# Side-chain replacements in a minibinder against a LytTR family regulator

The target is a LytTR family transcriptional regulator from a Bacteroidales bacterium.

Target sequence, possibly a single domain: MYRVETNTNNQRIAVRTQTGINVLNINTIIYCKGEGRYTFIYLNNNKHIVVSKLLKDIELVLPLDIFYRIHKSYLINLDYVKELNRLKEKTITLKDDTKLKLSCRRQPMFYKKLLTKVTML

Starting minibinder: DENEDRPLTLAEGLELKRLMKKNGVENVSVEEKDGTIYLRHTVNGERFVHTDPGMLRALLRHYRREYAKLKAKEAAQ

Predicted complex (target, then binder):
């Protein structure tokens, strides 16, 4: 393949709201948190919106090479991972300094996916 | 409260407004009309209106937790 890569970070999603349709570039999404029948979508400017969608439904429409479900309640953008703390309880720190728990079952695949995004020194 | 879909009281709406303002949310307003709470705010230049009680309660729970985290951080310093 002569084109090395496509710019998948330009993908956009549409969110239906009471005022209409809001379009988000997925590269502005740091993570999503499920809250009952609602999902909080956290943006890279320390703001969030709330949508009437289950976290699993949002997970299905976002690209799997960028987003990963690290916990029943958290779907993160791998491009915003700042730190993985492997002491005691595994936690992931995102670039906005948010700390989220990583489920034990999800640790091996999370590490594998993270390494597709970064180079280990 | 066991009923997520019951309307918010004006007091609950005003608490939500106060907590959102403390969290730096732009242009927050709360209006009660005919027993319905209208929460309006701005995210990235876009206006949002929320009237669904379930969503308003999710927001209220969220901002109560953020306030509790702030209080815990202050106590640890």
């Amino acid at each position: 393949m002569y084109r090395v890569e496509t710019n998948t970070n330009n993908q956009r999603i549409a969110v239906r709201t009471q005022t209409g349709i809001n379009v988000l570039n997925i590269n502005t999404i740091i993570y999503c948190k499920g809250e009952g029948r609602y999902t909080f979508i956290y943006l890279n400017n320390n703001k969030h919106i709330v949508v009437s969608k289950l976290l699993k439904d949002i997970e299905l429409v976002l690209p799997l090479d960028i987003f990963y479900r690290i916990h029943k309640s958290y779907l993160i953008n791998l491009d915003y991972v700042k730190e993985l703390n492997r002491l005691k309880e595994k936690t992931i720190t995102l670039k906005d300094d948010t700390k989220l728990k990583l489920s034990c079952r999800r640790q091996p695949m999370f590490y594998k996916k993270l390494l597709t995004k970064v180079t280990m020194l | 409260d066991e009923n997520e879909d019951r309307p918010l009281t004006l007091a609950e709406g005003l608490e939500l407004k106060r907590l959102m303002k403390k969290n730096g949310v732009e242009n927050v307003s709360v209006e009660e009309k005919d027993g319905t709470i209208y929460l309006r705010h701005t995210v990235n230049g876009e206006r949002f209106v929320h009237t669904d009680p379930g969503m308003l309660r999710a927001l209220l729970r969220h901002y109560r937790r953020e306030y509790a985290k702030l209080k815990a951080k202050e106590a640890a310093q």

All structures and outcomes here come from computation, and none was measured in an experiment.

## Glu46Gln and Ala58Phe

Replacing two binder residues, Glu46Gln and Ala58Phe, greatly increases predicted affinity. On binder helix 2, Ala58 reaches only target Tyr38, whereas Phe58 lies against target Glu35, Tyr38, Phe40 and Val50. On strand 3, Glu46 only grazes target Asn22, while Gln46 rests against it and hydrogen-bonds to the backbone of target Val23.

Covering a largely aromatic patch and adding this bond may both help, apparently outweighing contacts lost at binder positions 51, 52 and 59. This design becomes the template, the best so far, on which further replacements are made.

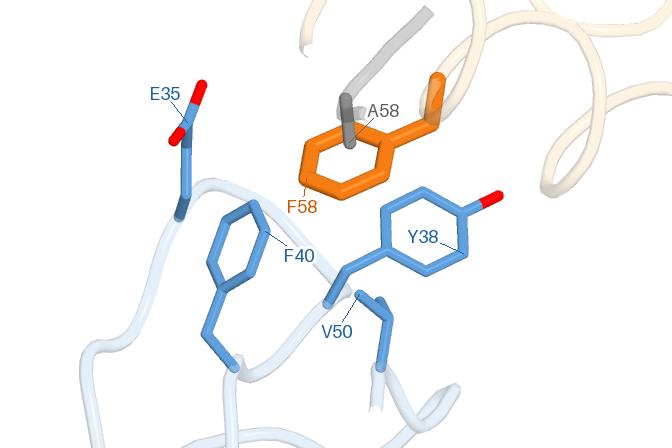
Ala58Phe beside target Glu35, Tyr38, Phe40 and Val50, with the old side chain gray, the new one orange and target residues blue. In every panel, a dashed line is a polar contact in that particular model; the description keeps to bonds found in a majority of the models.

## Gly54Ser and Met55Leu

With Gly54Ser and Met55Leu, both on helix 2, the design scores below the template. Ser54 hydrogen-bonds to target Arg37, but Gly54's backbone bond to target Tyr38 disappears, as does the salt bridge from binder Asp5 to that arginine. Leu55 keeps target Tyr38 and Val50 but loses target Val51, perhaps because branched leucine lacks methionine's reach.

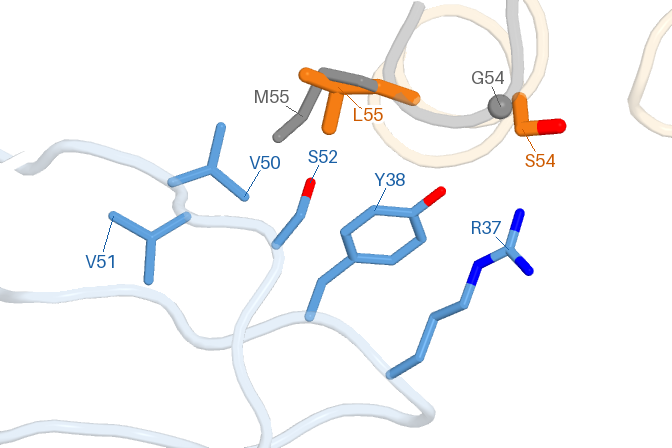
Met55Leu and Gly54Ser with target Arg37, Tyr38, Val50, Val51 and Ser52.

## Gly54Asp and Tyr63Phe

The predicted effect of Gly54Asp with Tyr63Phe is strongly negative. The binder cannot be placed reliably, so only the old contacts offer clues. Aspartate may crowd the spot where Gly54's backbone bonds to target Tyr38, and phenylalanine lacks the hydroxyl with which Tyr63 presumably bonds to target His48.

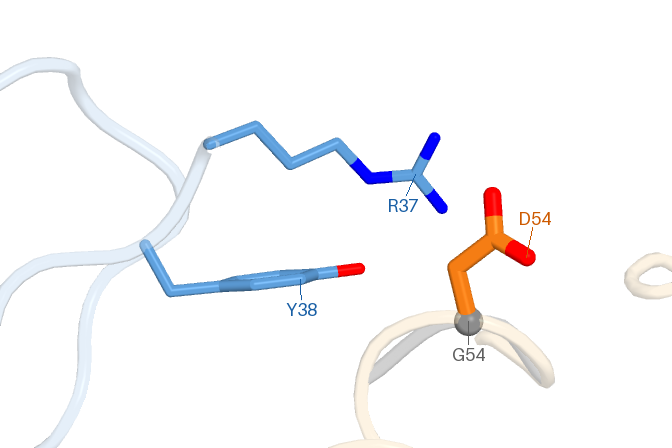
Gly54Asp laid onto the template's pose, near target Arg37 and Tyr38.

## Glu26Lys and Thr51Ser

Predicted affinity decreases with the loop replacements Glu26Lys and Thr51Ser. Glu26 forms a salt bridge with target Lys47, which the like-charged Lys26 hardly contacts. Ser51 preserves threonine's hydrogen bond to target Gln18, making the charge reversal the likelier cause, although binder Gln46 also loses its packing against target Asn22.

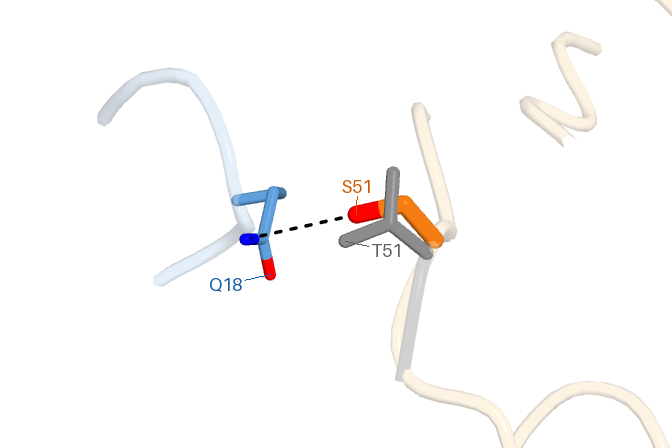
Thr51Ser next to target Gln18.

## Glu4Ala and Asp5His

Glu4Ala and Asp5His leave predicted affinity essentially unchanged, and neither is kept. In this loop near the binder's N-terminus, Ala4 gives up a faint contact with target Arg37, and His5 merely brushes the arginine where Asp5 forms a salt bridge. That bridge therefore seems to contribute little, as is common for ion pairs that compete with water.

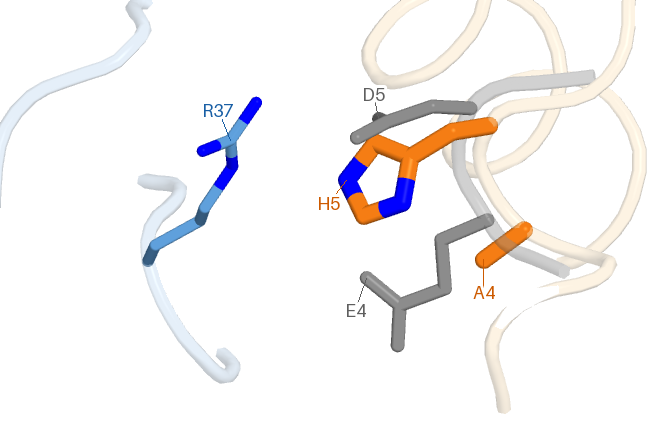
Asp5His and Glu4Ala near target Arg37.

## Val43Leu and Met55Phe

The design carrying Val43Leu and Met55Phe scores far below the template. Its position on the target is uncertain. In the template, Val43 on strand 2 sits against target Ile49, and Met55 fits against target Tyr38, Val50 and Val51. Both replacements stay hydrophobic but add bulk, so poor fit at either site is plausible.

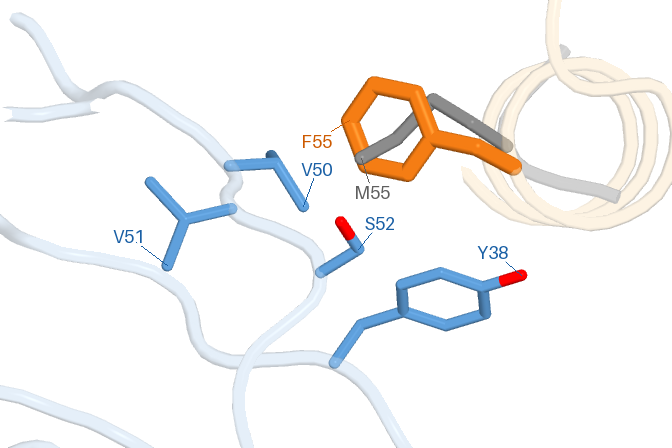
Met55Phe with target Tyr38, Val50, Val51 and Ser52.

## Gln46Arg and Phe58Leu

Together, Gln46Arg and Phe58Leu have a roughly neutral predicted effect. Arg46 retains the bond to the backbone of target Val23 but stops packing against target Asn22. Leu58 loses target Val50 while still covering target Glu35, Tyr38 and Phe40. New hydrogen bonds from binder Arg47, Thr51 and Asp52 may compensate. The template stays as it is.

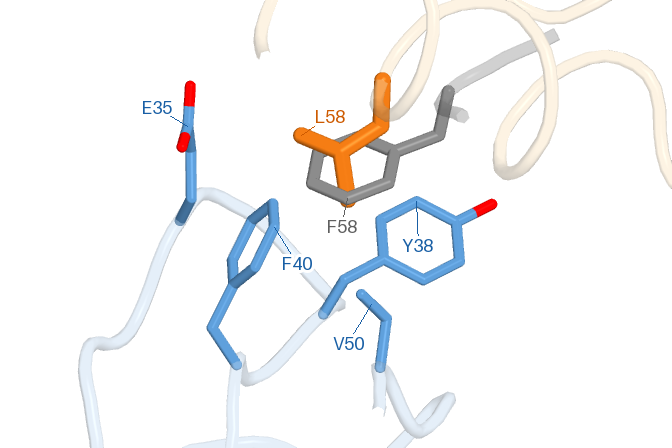
Phe58Leu facing target Glu35, Tyr38, Phe40 and Val50.

## Arg47Leu and Arg57Gln

With Arg47Leu and Arg57Gln, predicted affinity is higher. The contacts do not explain why: position 47 on strand 3 bonds to target Asn22 through its backbone with either side chain, and position 57 on helix 2 has no lasting contact before or after. Removing positive charge might suit a target rich in lysine and arginine, but that is conjecture. Both replacements enter the template.

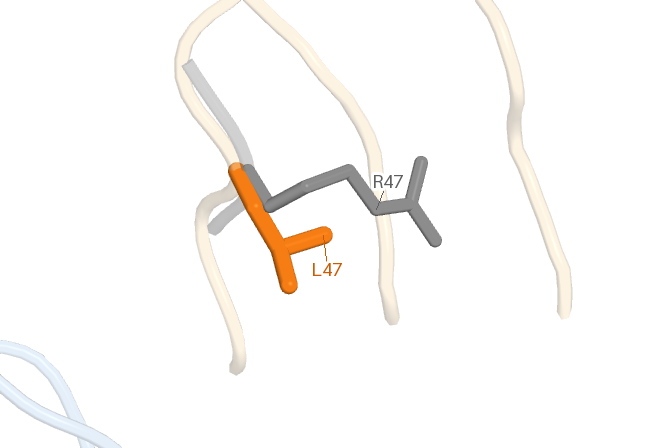
Arg47Leu, with no target residue near enough to be drawn.

## Phe48Trp and Thr51Ala

Phe48Trp and Thr51Ala give a design that scores above the template. On strand 3, Trp48 keeps phenylalanine's contacts with target Thr17, Asn22 and Ile49, and its larger ring also reaches target Val15. Ala51 exchanges a hydrogen bond to target Gln18 for packing, and the backbone of binder Val49 now bonds to that glutamine's backbone. Broader burial and closer backbone pairing could each contribute. Both replacements are carried forward.

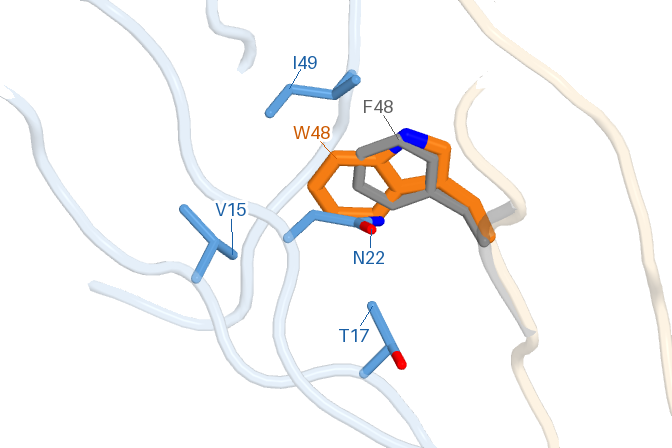
Phe48Trp among target Val15, Thr17, Asn22 and Ile49.

## Asn44Trp and Met55Phe

Predicted affinity decreases sharply with Asn44Trp and Met55Phe. Loop residue 44 trades its hydrogen bond to target Asn45 for packing against target Thr28, Leu43 and Asn45, while binder Glu26 and Val43 both lose target Lys47. Phe55 loses target Ser52 and the backbone bond to target Tyr38.

Tryptophan's new contacts do not rescue the design. Met55Phe again accompanies a large drop, suggesting that a rigid ring fits poorly here, though its effect is not isolated.

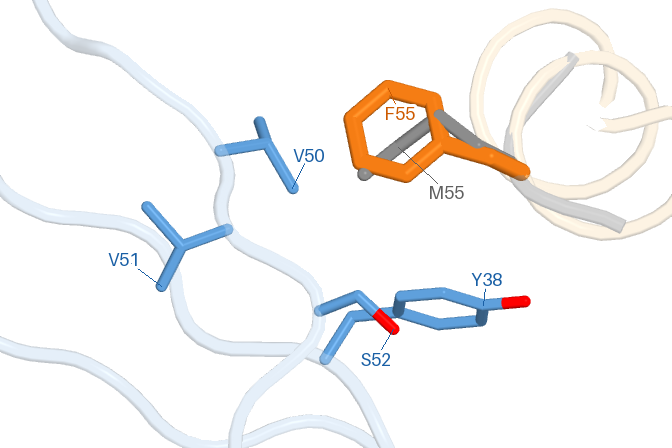
Met55Phe beside target Tyr38, Val50, Val51 and Ser52.

## Tyr38Asn and Phe58Val

A binder with Tyr38Asn and Phe58Val scores about level with the template and is not adopted. The binder's own residue 38, on strand 2, only skims target Gln18 in either form. Val58 loses target Val50 but still meets target Glu35, Tyr38 and Phe40. Elsewhere, binder Asp52 and His62 gain hydrogen bonds as Val49 and Gly54 lose theirs. A smaller hydrophobic residue at 58 appears tolerable.

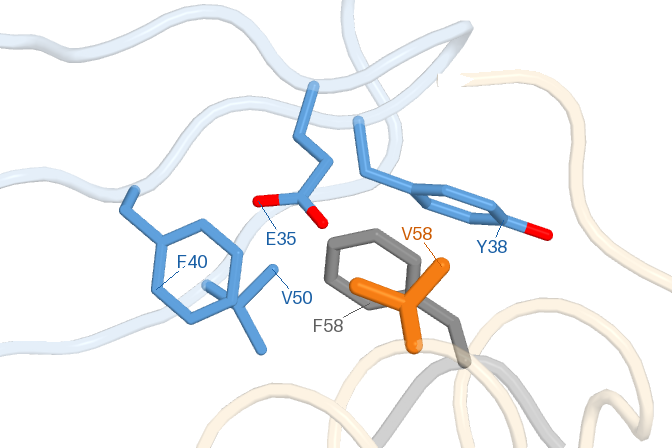
Phe58Val against target Glu35, Tyr38, Phe40 and Val50.

## Glu26Val and Val49Ser

For Glu26Val with Val49Ser, the predicted effect is large and negative. Uncharged Val26 cannot maintain the salt bridge to target Lys47. Ser49 on strand 3 keeps the backbone pairing with target Gln18, but its small polar side chain loses valine's packing against target Gln18 and Thr19. Serine also favors strands less than valine does, so either replacement could be costly.

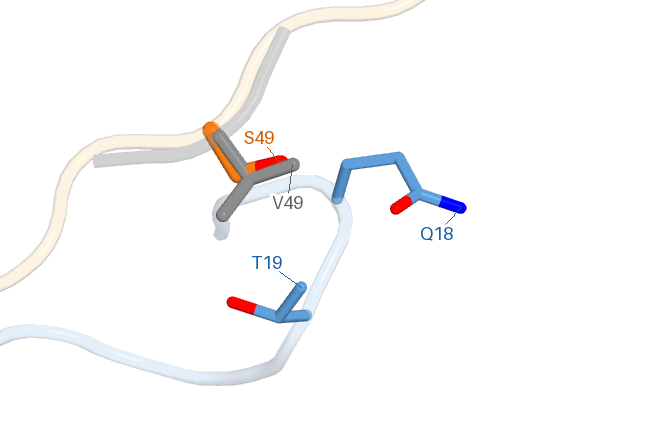
Val49Ser alongside target Gln18 and Thr19.

## Trp48Phe and Phe58Val

Combining Trp48Phe with Phe58Val makes predicted affinity much lower. Phe48 no longer reaches target Val15, and Val58 touches only target Tyr38 and Phe40. The backbone bonds from binder Val49 and Gly54 also go. Because Phe58Val is tolerated alongside Tyr38Asn, losing tryptophan is the likelier cause, although shrinking both side chains may cost more than shrinking either.

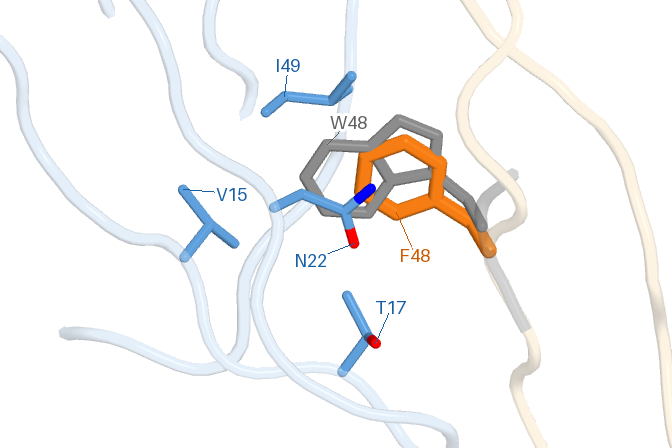
Trp48Phe with target Val15, Thr17, Asn22 and Ile49.

## Asn44Tyr and Tyr63Lys

Asn44Tyr and Tyr63Lys put the design far below the template. No dependable model of the complex emerges. Both original residues make hydrogen bonds, Asn44 to target Asn45 and Tyr63 to target His48. A bulky ring in the loop or a flexible, charged lysine on the helix may be unable to reproduce them.

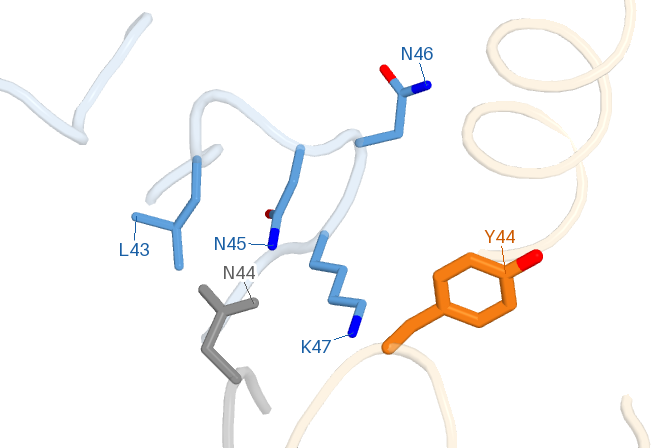
Asn44Tyr superimposed on the template's pose, with target Leu43, Asn45, Asn46 and Lys47.

## Glu4Asn and Phe58Leu

Predicted affinity holds about steady with Glu4Asn and Phe58Leu, so the template is retained. Asn4 drops a marginal contact with target Arg37. Leu58 again keeps target Glu35, Tyr38 and Phe40 without reaching target Val50, while binder Asp52 takes over from Gly54 in bonding to target Tyr38. Reaching that valine from position 58 seems dispensable.

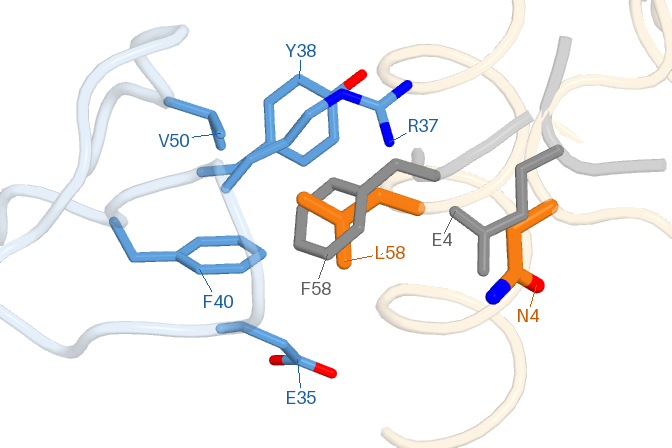
Phe58Leu and Glu4Asn with target Glu35, Arg37, Tyr38, Phe40 and Val50.

## Val49Ile and Tyr63Leu

Val49Ile paired with Tyr63Leu has a strongly negative predicted effect. Ile49 preserves valine's contacts with target Gln18 and Thr19, whereas Leu63 loses the hydrogen bond to target His48 and finds no stable partner. This points to Tyr63, in line with the other designs that replace it, though isoleucine's extra bulk could also matter.

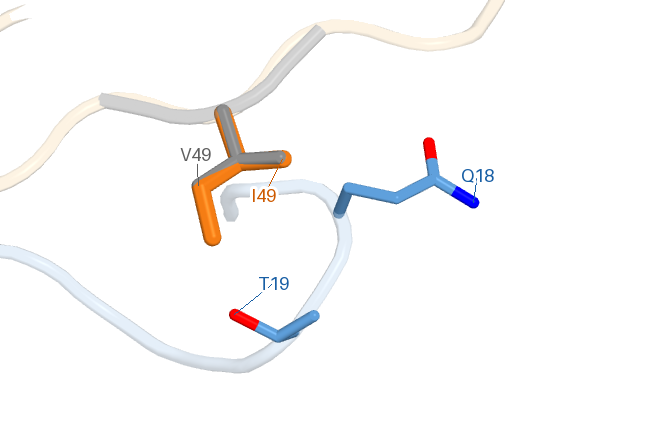
Val49Ile next to target Gln18 and Thr19.

## Gln46Leu and His62Arg

After Gln46Leu and His62Arg, predicted affinity is far lower. Leu46 still lies against target Asn22, but its nonpolar side chain cannot bond to the backbone of target Val23. The tolerated Arg46 keeps that bond, which suggests it matters. On helix 2, Arg62 contacts target Phe40 as histidine does, yet its length and charge may carry their own cost.

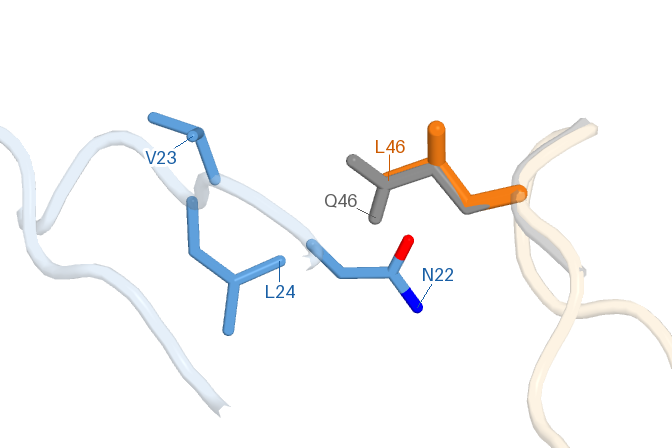
Gln46Leu near target Asn22, Val23 and Leu24.

## Val43Met and Phe58Trp

With Val43Met and Phe58Trp, predicted affinity decreases steeply. The binding arrangement is too uncertain to assign contacts. Val43 already fits against target Lys47 and Ile49, and Phe58 covers the patch around target Tyr38 and Phe40, so either larger side chain may overfill its site.

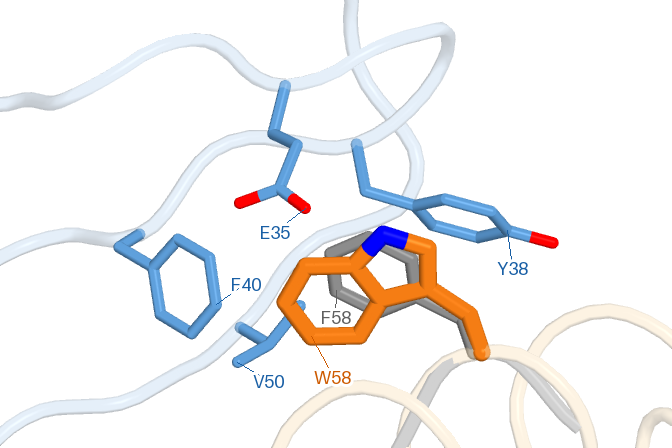
Phe58Trp laid onto the template's pose, with target Glu35, Tyr38, Phe40 and Val50.

## The resulting binder

The best design is the template established by Phe48Trp and Thr51Ala, which also carries Glu46Gln, Arg47Leu, Arg57Gln and Ala58Phe. It scores far above the starting binder, and its interface is predicted with confidence.

Final sequence: DENEDRPLTLAEGLELKRLMKKNGVENVSVEEKDGTIYLRHTVNGQLWVHADPGMLQFLLRHYRREYAKLKAKEAAQ

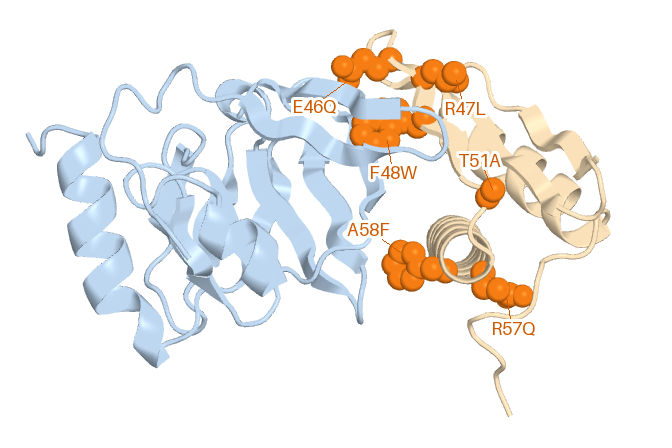
The whole final complex, with the target pale blue, the binder pale orange and side chains that differ from the start as orange spheres.

## What this target wants from a binder

Because the replacements come in pairs, preferences at single positions are inferences. On binder strand 3, the predictions favor a hydrogen-bond donor at 46 for the backbone of target Val23, tryptophan at 48 extending to target Val15, and valine at 49 against target Gln18 and Thr19. Alanine suits nearby position 51, and the uncharged pair Leu47 and Gln57 is preferred to arginines.

On helix 2, they favor a hydrophobic residue at 58 over target Tyr38 and Phe40. Phenylalanine serves, and leucine or valine can score similarly. Around it, they favor keeping Gly54, flexible Met55, His62, and Tyr63 with its bond to target His48.

Elsewhere, the predictions favor an acidic residue at binder position 26 facing target Lys47, compact Val43, and Asn44 bonding to target Asn45, while binder positions 4 and 5 appear permissive. They argue against added bulk at 43, 44 and 54, a ring at 55, tryptophan at 58, and side chains that give up the polar contacts at 26, 46 or 63.